Researcher: The target is an N-acetyltransferase from Streptomyces: MPASPTPAPTPTVTPPAPLTTDRLLLRAVHRGDLAAVTRLWTDPEVRHHLGGPVTEPVIRIRQRRIVGAAGCHAVIRAEDDVLLGLVTVEPGARNGETEVSYQFLPEHWGKGYAREAVGAVVARVLEGTPSVVALTQEANHRSRRLLEAVGLEHAESFVEWDARQVLYRIRRG

The starting minibinder is: MKSKKELFQEAERYVRAVTRSDHPQFYIKAFAKMSEELKEAILQVLKEEGEDFDPLLAMLEEAMKR

Co-folded model of the target and the binder:
């Protein structure tokens, strides 16, 4: 495998500090978010390029552990408090680099929310680390356009999880 | 030859990946191809994690019987 999915243990961190943008509040996951968050793990459209729905044993673990999870941002539309998606940060996840990942509910696609949320998280992470990476399937054109719009550049391609993956990177500076 | 410490660290990485990765299904699928000593280390880590891991533990234990 070209990259390890799990780095050496990261120091324990608190839930993510809130971020605000024009339309969004990014905050720690709350118990009230669980139904919407579970949809991200089970919705076939969300999971199309991620190997399909997450299995029930894993869903149960995640439901018990996602509230307040380190690096995990619930993306909330400020005007009506609706959960739109998640943006997750894993320090040192990929050859020592910090990795960002994201998933958004399909009814909220195409409105610039993911760009706004991921952009804000990446900007904050770059204050504390020299680079940020994100990984997506080569065939996931929506995700690739998002990463390019945020300012990440295609850096590497390889096969992982039975599909061609592309790694994107942005450096501080 | 991996030490007991190295095996447990690898097992801990597996459990973190299965619970946090965007692609947990591939880690579950990969379990069957692992060495018997790594499989046993993973099961031990799952037992130590607490009862919310019991369904995953049972699923992986069934996979070992194949």

Modeller: Every structure and change in binding discussed here is a computed prediction, not a laboratory measurement.

Researcher: Is my colleague right that the binder mutation F26N binds more poorly than the starting design?

Modeller: No, it is predicted to bind more strongly and becomes the incumbent. In the binder's second helix, F26 lies against target W161 and D162, while N26 keeps only W161. Binder V18 and P24 gain contacts with target R62, so the smaller side chain may let its neighbours settle closer.

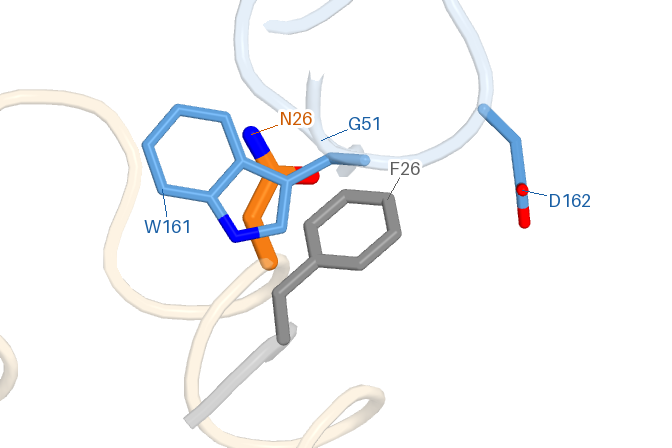
F26N near target G51, W161 and D162, with the old side chain gray, the new one orange and target residues blue. These views use one predicted model apiece and draw its polar contacts as dashes; the text goes by what most predictions agree on, which may be fewer bonds.

Researcher: Does D22Y weaken or strengthen the association?

Modeller: It weakens it greatly in the prediction, leaving no reliable placement. Binder D22, in a loop, touches target S101 and makes a backbone hydrogen bond to target R47. Tyrosine is probably too bulky there.

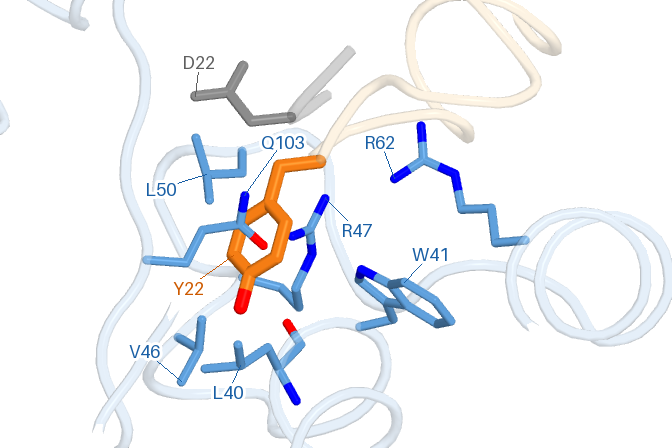
D22Y laid onto the earlier pose, near target R47, L50, R62 and Q103.

Researcher: Evaluate H23G against the incumbent.

Modeller: It probably underperforms by far, and the model cannot place it with confidence. In the same loop, H23 rests against target L50 and W161. Glycine removes that ring and may also loosen the loop.

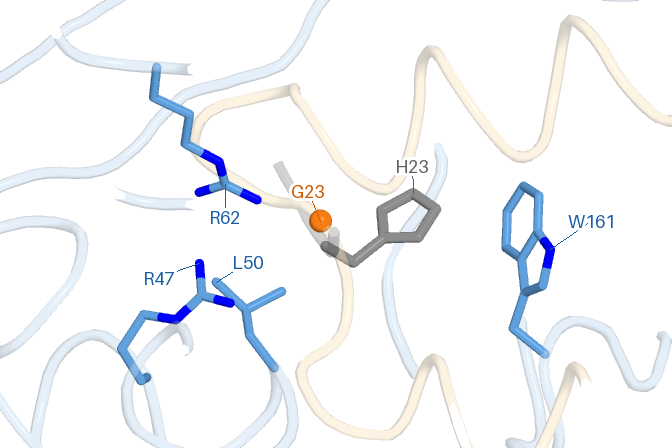
H23G near target R47, L50, R62 and W161.

Researcher: My colleague expects Q25E to bind more poorly. Is that so?

Modeller: Yes, predicted binding is weaker. Like glutamine, E25 in helix 2 touches target V54 and T55, and it even adds a hydrogen bond to T55. But binder K29 loses its hydrogen bond to target G51, and binder K33 its salt bridge to target D162. The new negative charge may draw those lysines away.

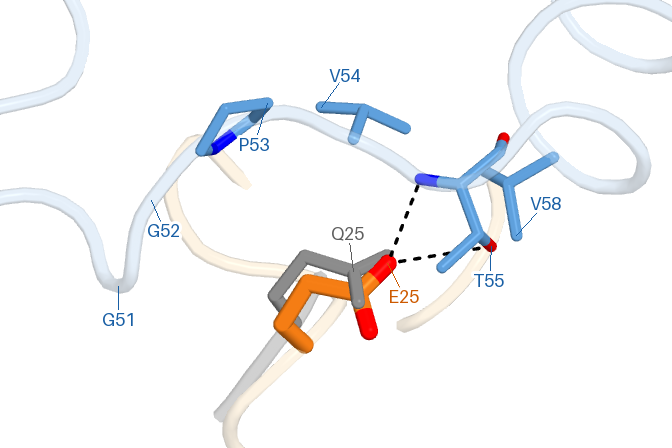
Q25E near target P53, V54, T55 and V58.

Researcher: Do T19V, Q25M and P55G together weaken or strengthen binding?

Modeller: Neither, by prediction, so the incumbent stays. V19 in helix 1 adds contact with target I61. M25 loses glutamine's hydrogen bond to the target T55 backbone, and G55 in helix 4 only grazes target P57, which proline lay against. The pose shifts too, so the individual effects cannot be separated.

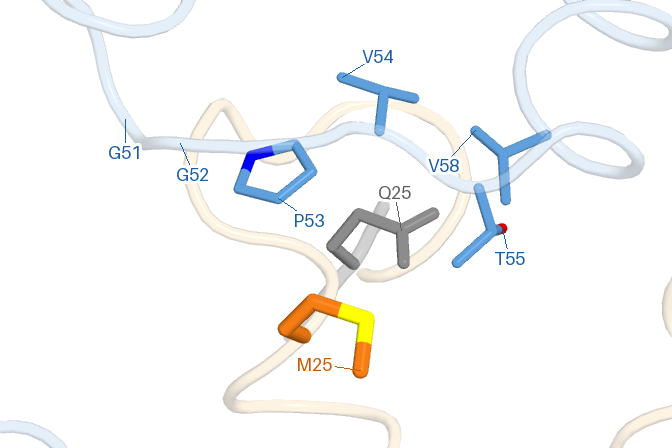
Q25M near target P53, V54 and T55.

Researcher: How does M59I compare with the incumbent?

Modeller: It probably does far worse, with no dependable pose. M59 in helix 4 only brushes target T55 and P57, so the contacts don't explain such a loss.

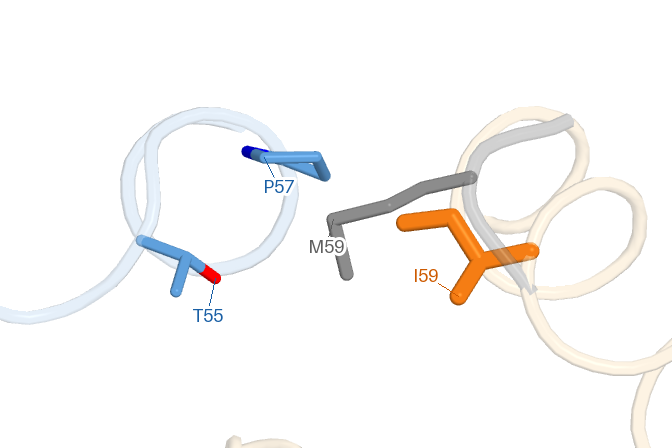
M59I near target T55 and P57.

Researcher: Does P24F bind more poorly, as my colleague thinks?

Modeller: Yes, far more poorly in the model, which finds no convincing complex. P24, early in helix 2, nestles against target V54, V58 and R62. A large aromatic ring may not fit without disturbing its neighbours.

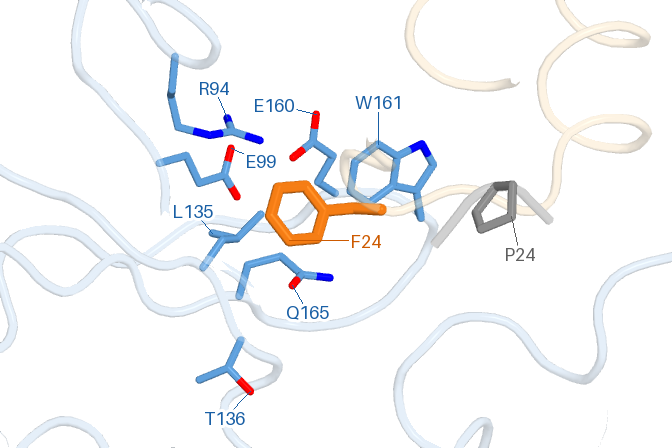
P24F laid onto the earlier pose, with target L135, T136, E160 and W161.

Researcher: Does N26E weaken or strengthen the association?

Modeller: It is predicted to weaken it sharply. Glutamate hardly reaches target W161, where asparagine sat, and binder V18, P24 and Q25 all lose contacts. A negative charge may be unwelcome near target D162.

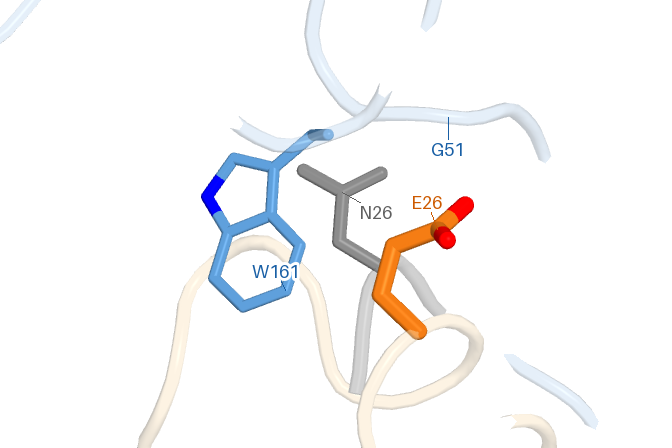
N26E near target G51 and W161.

Researcher: Evaluate D52E.

Modeller: It probably outperforms the incumbent, and replaces it. In helix 4, D52 forms a salt bridge with target R64. E52 still touches R64, but pairs with target R65 and also reaches target I61. The extra methylene seems to add nonpolar contact while keeping an acid beside the arginines.

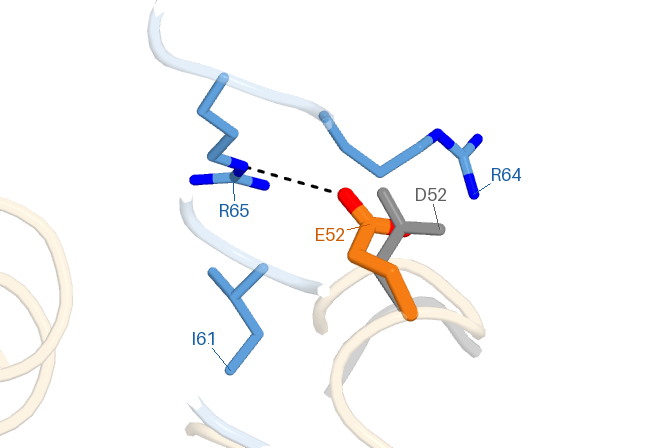
D52E near target I61, R64 and R65.

Researcher: My colleague thinks D22V binds more poorly. Do you agree?

Modeller: No, predicted binding is stronger, and this candidate is carried forward. Valine keeps the backbone bond to target R47 and the contact with S101, and adds target L50 and Q103. A compact hydrophobic group apparently fills a space too small for tyrosine.

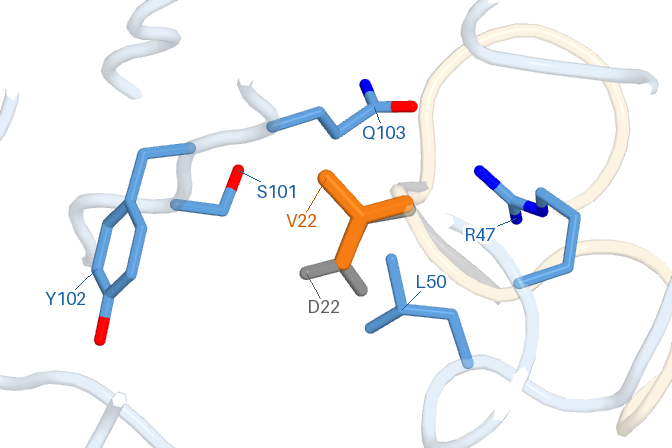
D22V near target R47, L50, S101 and Q103.

Researcher: Does P24G weaken or strengthen binding?

Modeller: It does neither in the prediction, and proline stays. Glycine gives up target V54 and V58 and only skims R62. Binder H23 trades target L50 for L135, and binder Q25 gains target G51, which may compensate.

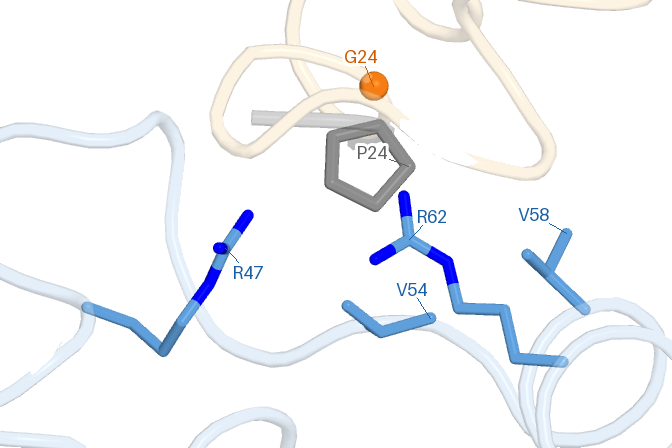
P24G near target R47, V54, V58 and R62.

Researcher: Evaluate T19V, P55G and M64R together.

Modeller: This candidate probably outperforms the incumbent, and takes over. V19 keeps threonine's contact with target I61 and adds a backbone hydrogen bond to target R62. G55 largely lets go of target P57, while binder M59 gains target T55. Binder position 64 has no lasting contact before or after. Valine plausibly suits I61, but no single mutation can be credited.

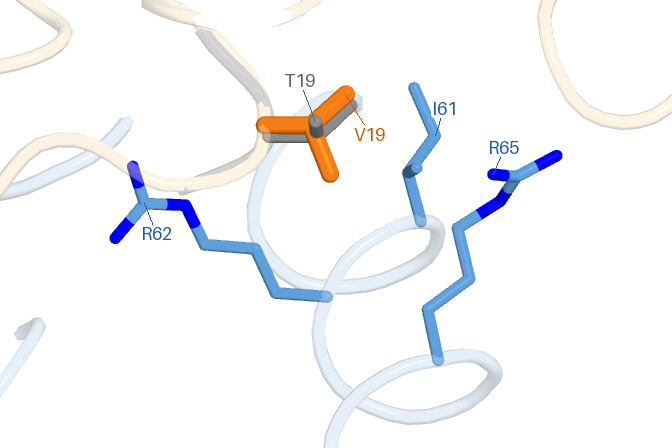
T19V near target I61, R62 and R65.

Researcher: On this incumbent, is my colleague right that P24F binds more poorly?

Modeller: Yes, predicted binding falls, though less than before. The ring touches target V54, T55 and V58 but gives up proline's contact with R62, and binder H23 loses both target L50 and W161. Bulk here seems to displace the neighbouring histidine.

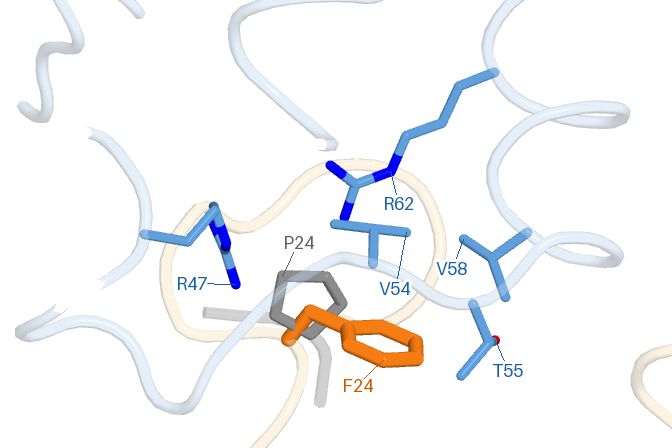
P24F near target V54, T55, V58 and R62.

Researcher: Does reverting with N26F weaken or strengthen the association?

Modeller: Neither, according to the model, so asparagine remains. Phenylalanine adds target L50 and G51 to the W161 contact, but binder Q25 and K29 lose hydrogen bonds to target T55 and G51, respectively. Asparagine's earlier advantage seems to depend on the surrounding sequence.

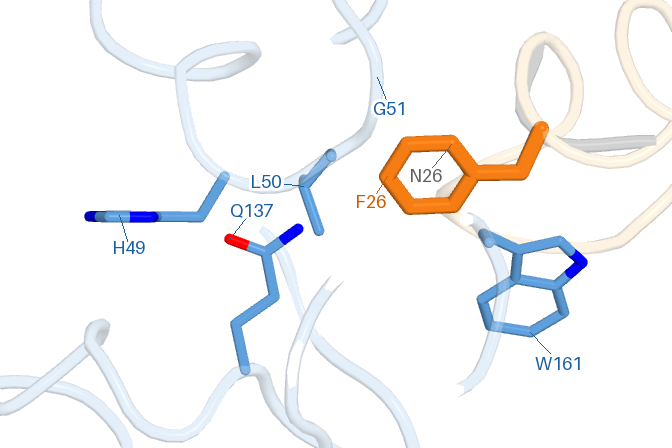
N26F near target L50, G51 and W161.

Researcher: How does L56T compare with the incumbent?

Modeller: It probably falls far short, and its placement becomes uncertain. L56 in helix 4 leans on target I61. Threonine is shorter and more polar, and likely cannot cover that hydrophobic side chain.

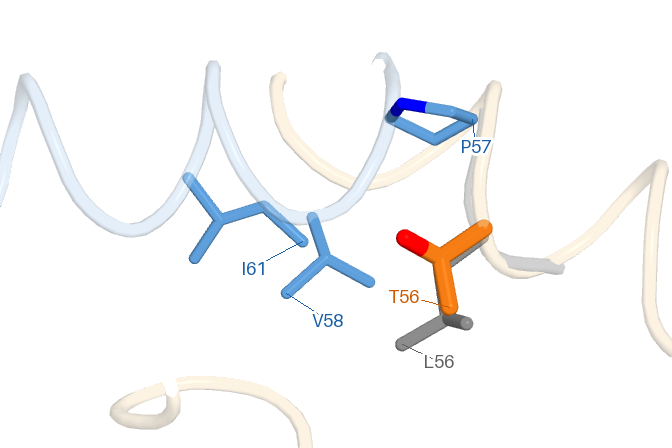
L56T laid onto the earlier pose, near target P57, V58 and I61.

Researcher: My colleague suspects F53I binds more poorly. Is that true?

Modeller: Yes, predicted binding is much weaker. F53 in helix 4 spans target I61 and R65, whereas isoleucine reaches only I61. Binder V18, H23 and P24 also lose contacts, suggesting that the ring steadies the wider interface.

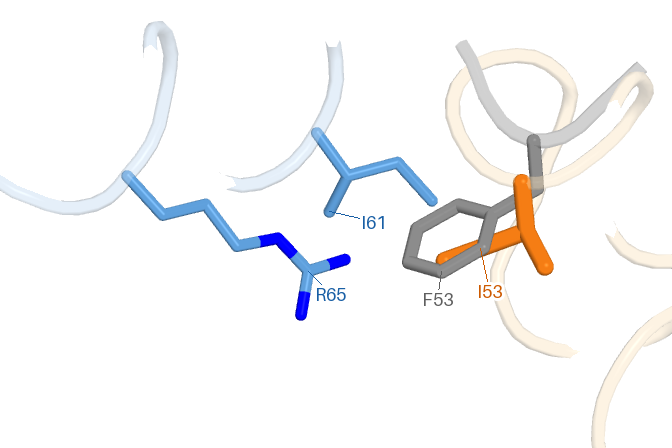
F53I near target I61 and R65.

Researcher: Does L56F weaken or strengthen binding?

Modeller: Neither, as modelled, so leucine stays. Phenylalanine keeps target I61 and adds V58, while binder Q25 loses a hydrogen bond to target T55. Either sizeable hydrophobic side chain seems sufficient.

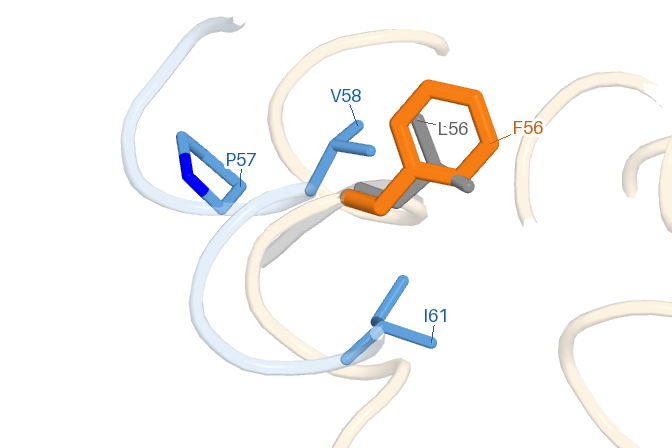
L56F near target P57, V58 and I61.

Researcher: Which design is best overall?

Modeller: The one carrying T19V, D22V, F26N, D52E, P55G and M64R. Its predicted binding is far better than the start's, and its modelled interface is confident. Its sequence is: MKSKKELFQEAERYVRAVVRSVHPQNYIKAFAKMSEELKEAILQVLKEEGEEFDGLLAMLEEARKR

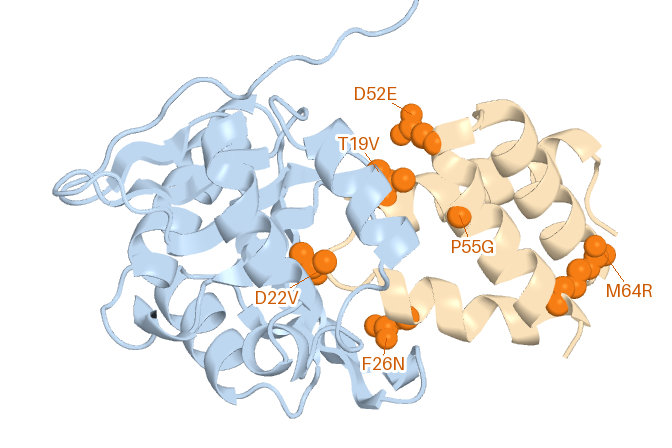
The final complex, with the target pale blue, the binder pale orange and side chains that differ from the start as orange spheres.

Researcher: What does this target want from a binder?

Modeller: The predictions favor hydrophobic cover for target I61, from an aromatic at binder 53 and leucine or phenylalanine at 56, with V19 alongside. At binder 52 they favor glutamate, facing target R64 and R65.

In the binder's loop, they favor a compact hydrophobic residue at 22 beside target L50, and histidine at 23 against target L50 and W161. Binder 24 does best small, and 25 and 26 uncharged. Backbone hydrogen bonds to target R47 and R62 and salt bridges to target E90 and D162 complete the modelled interface.

They argue against tyrosine at binder 22, glycine at 23, phenylalanine at 24, glutamate at 25 or 26, and the beta-branched replacements F53I, L56T and M59I.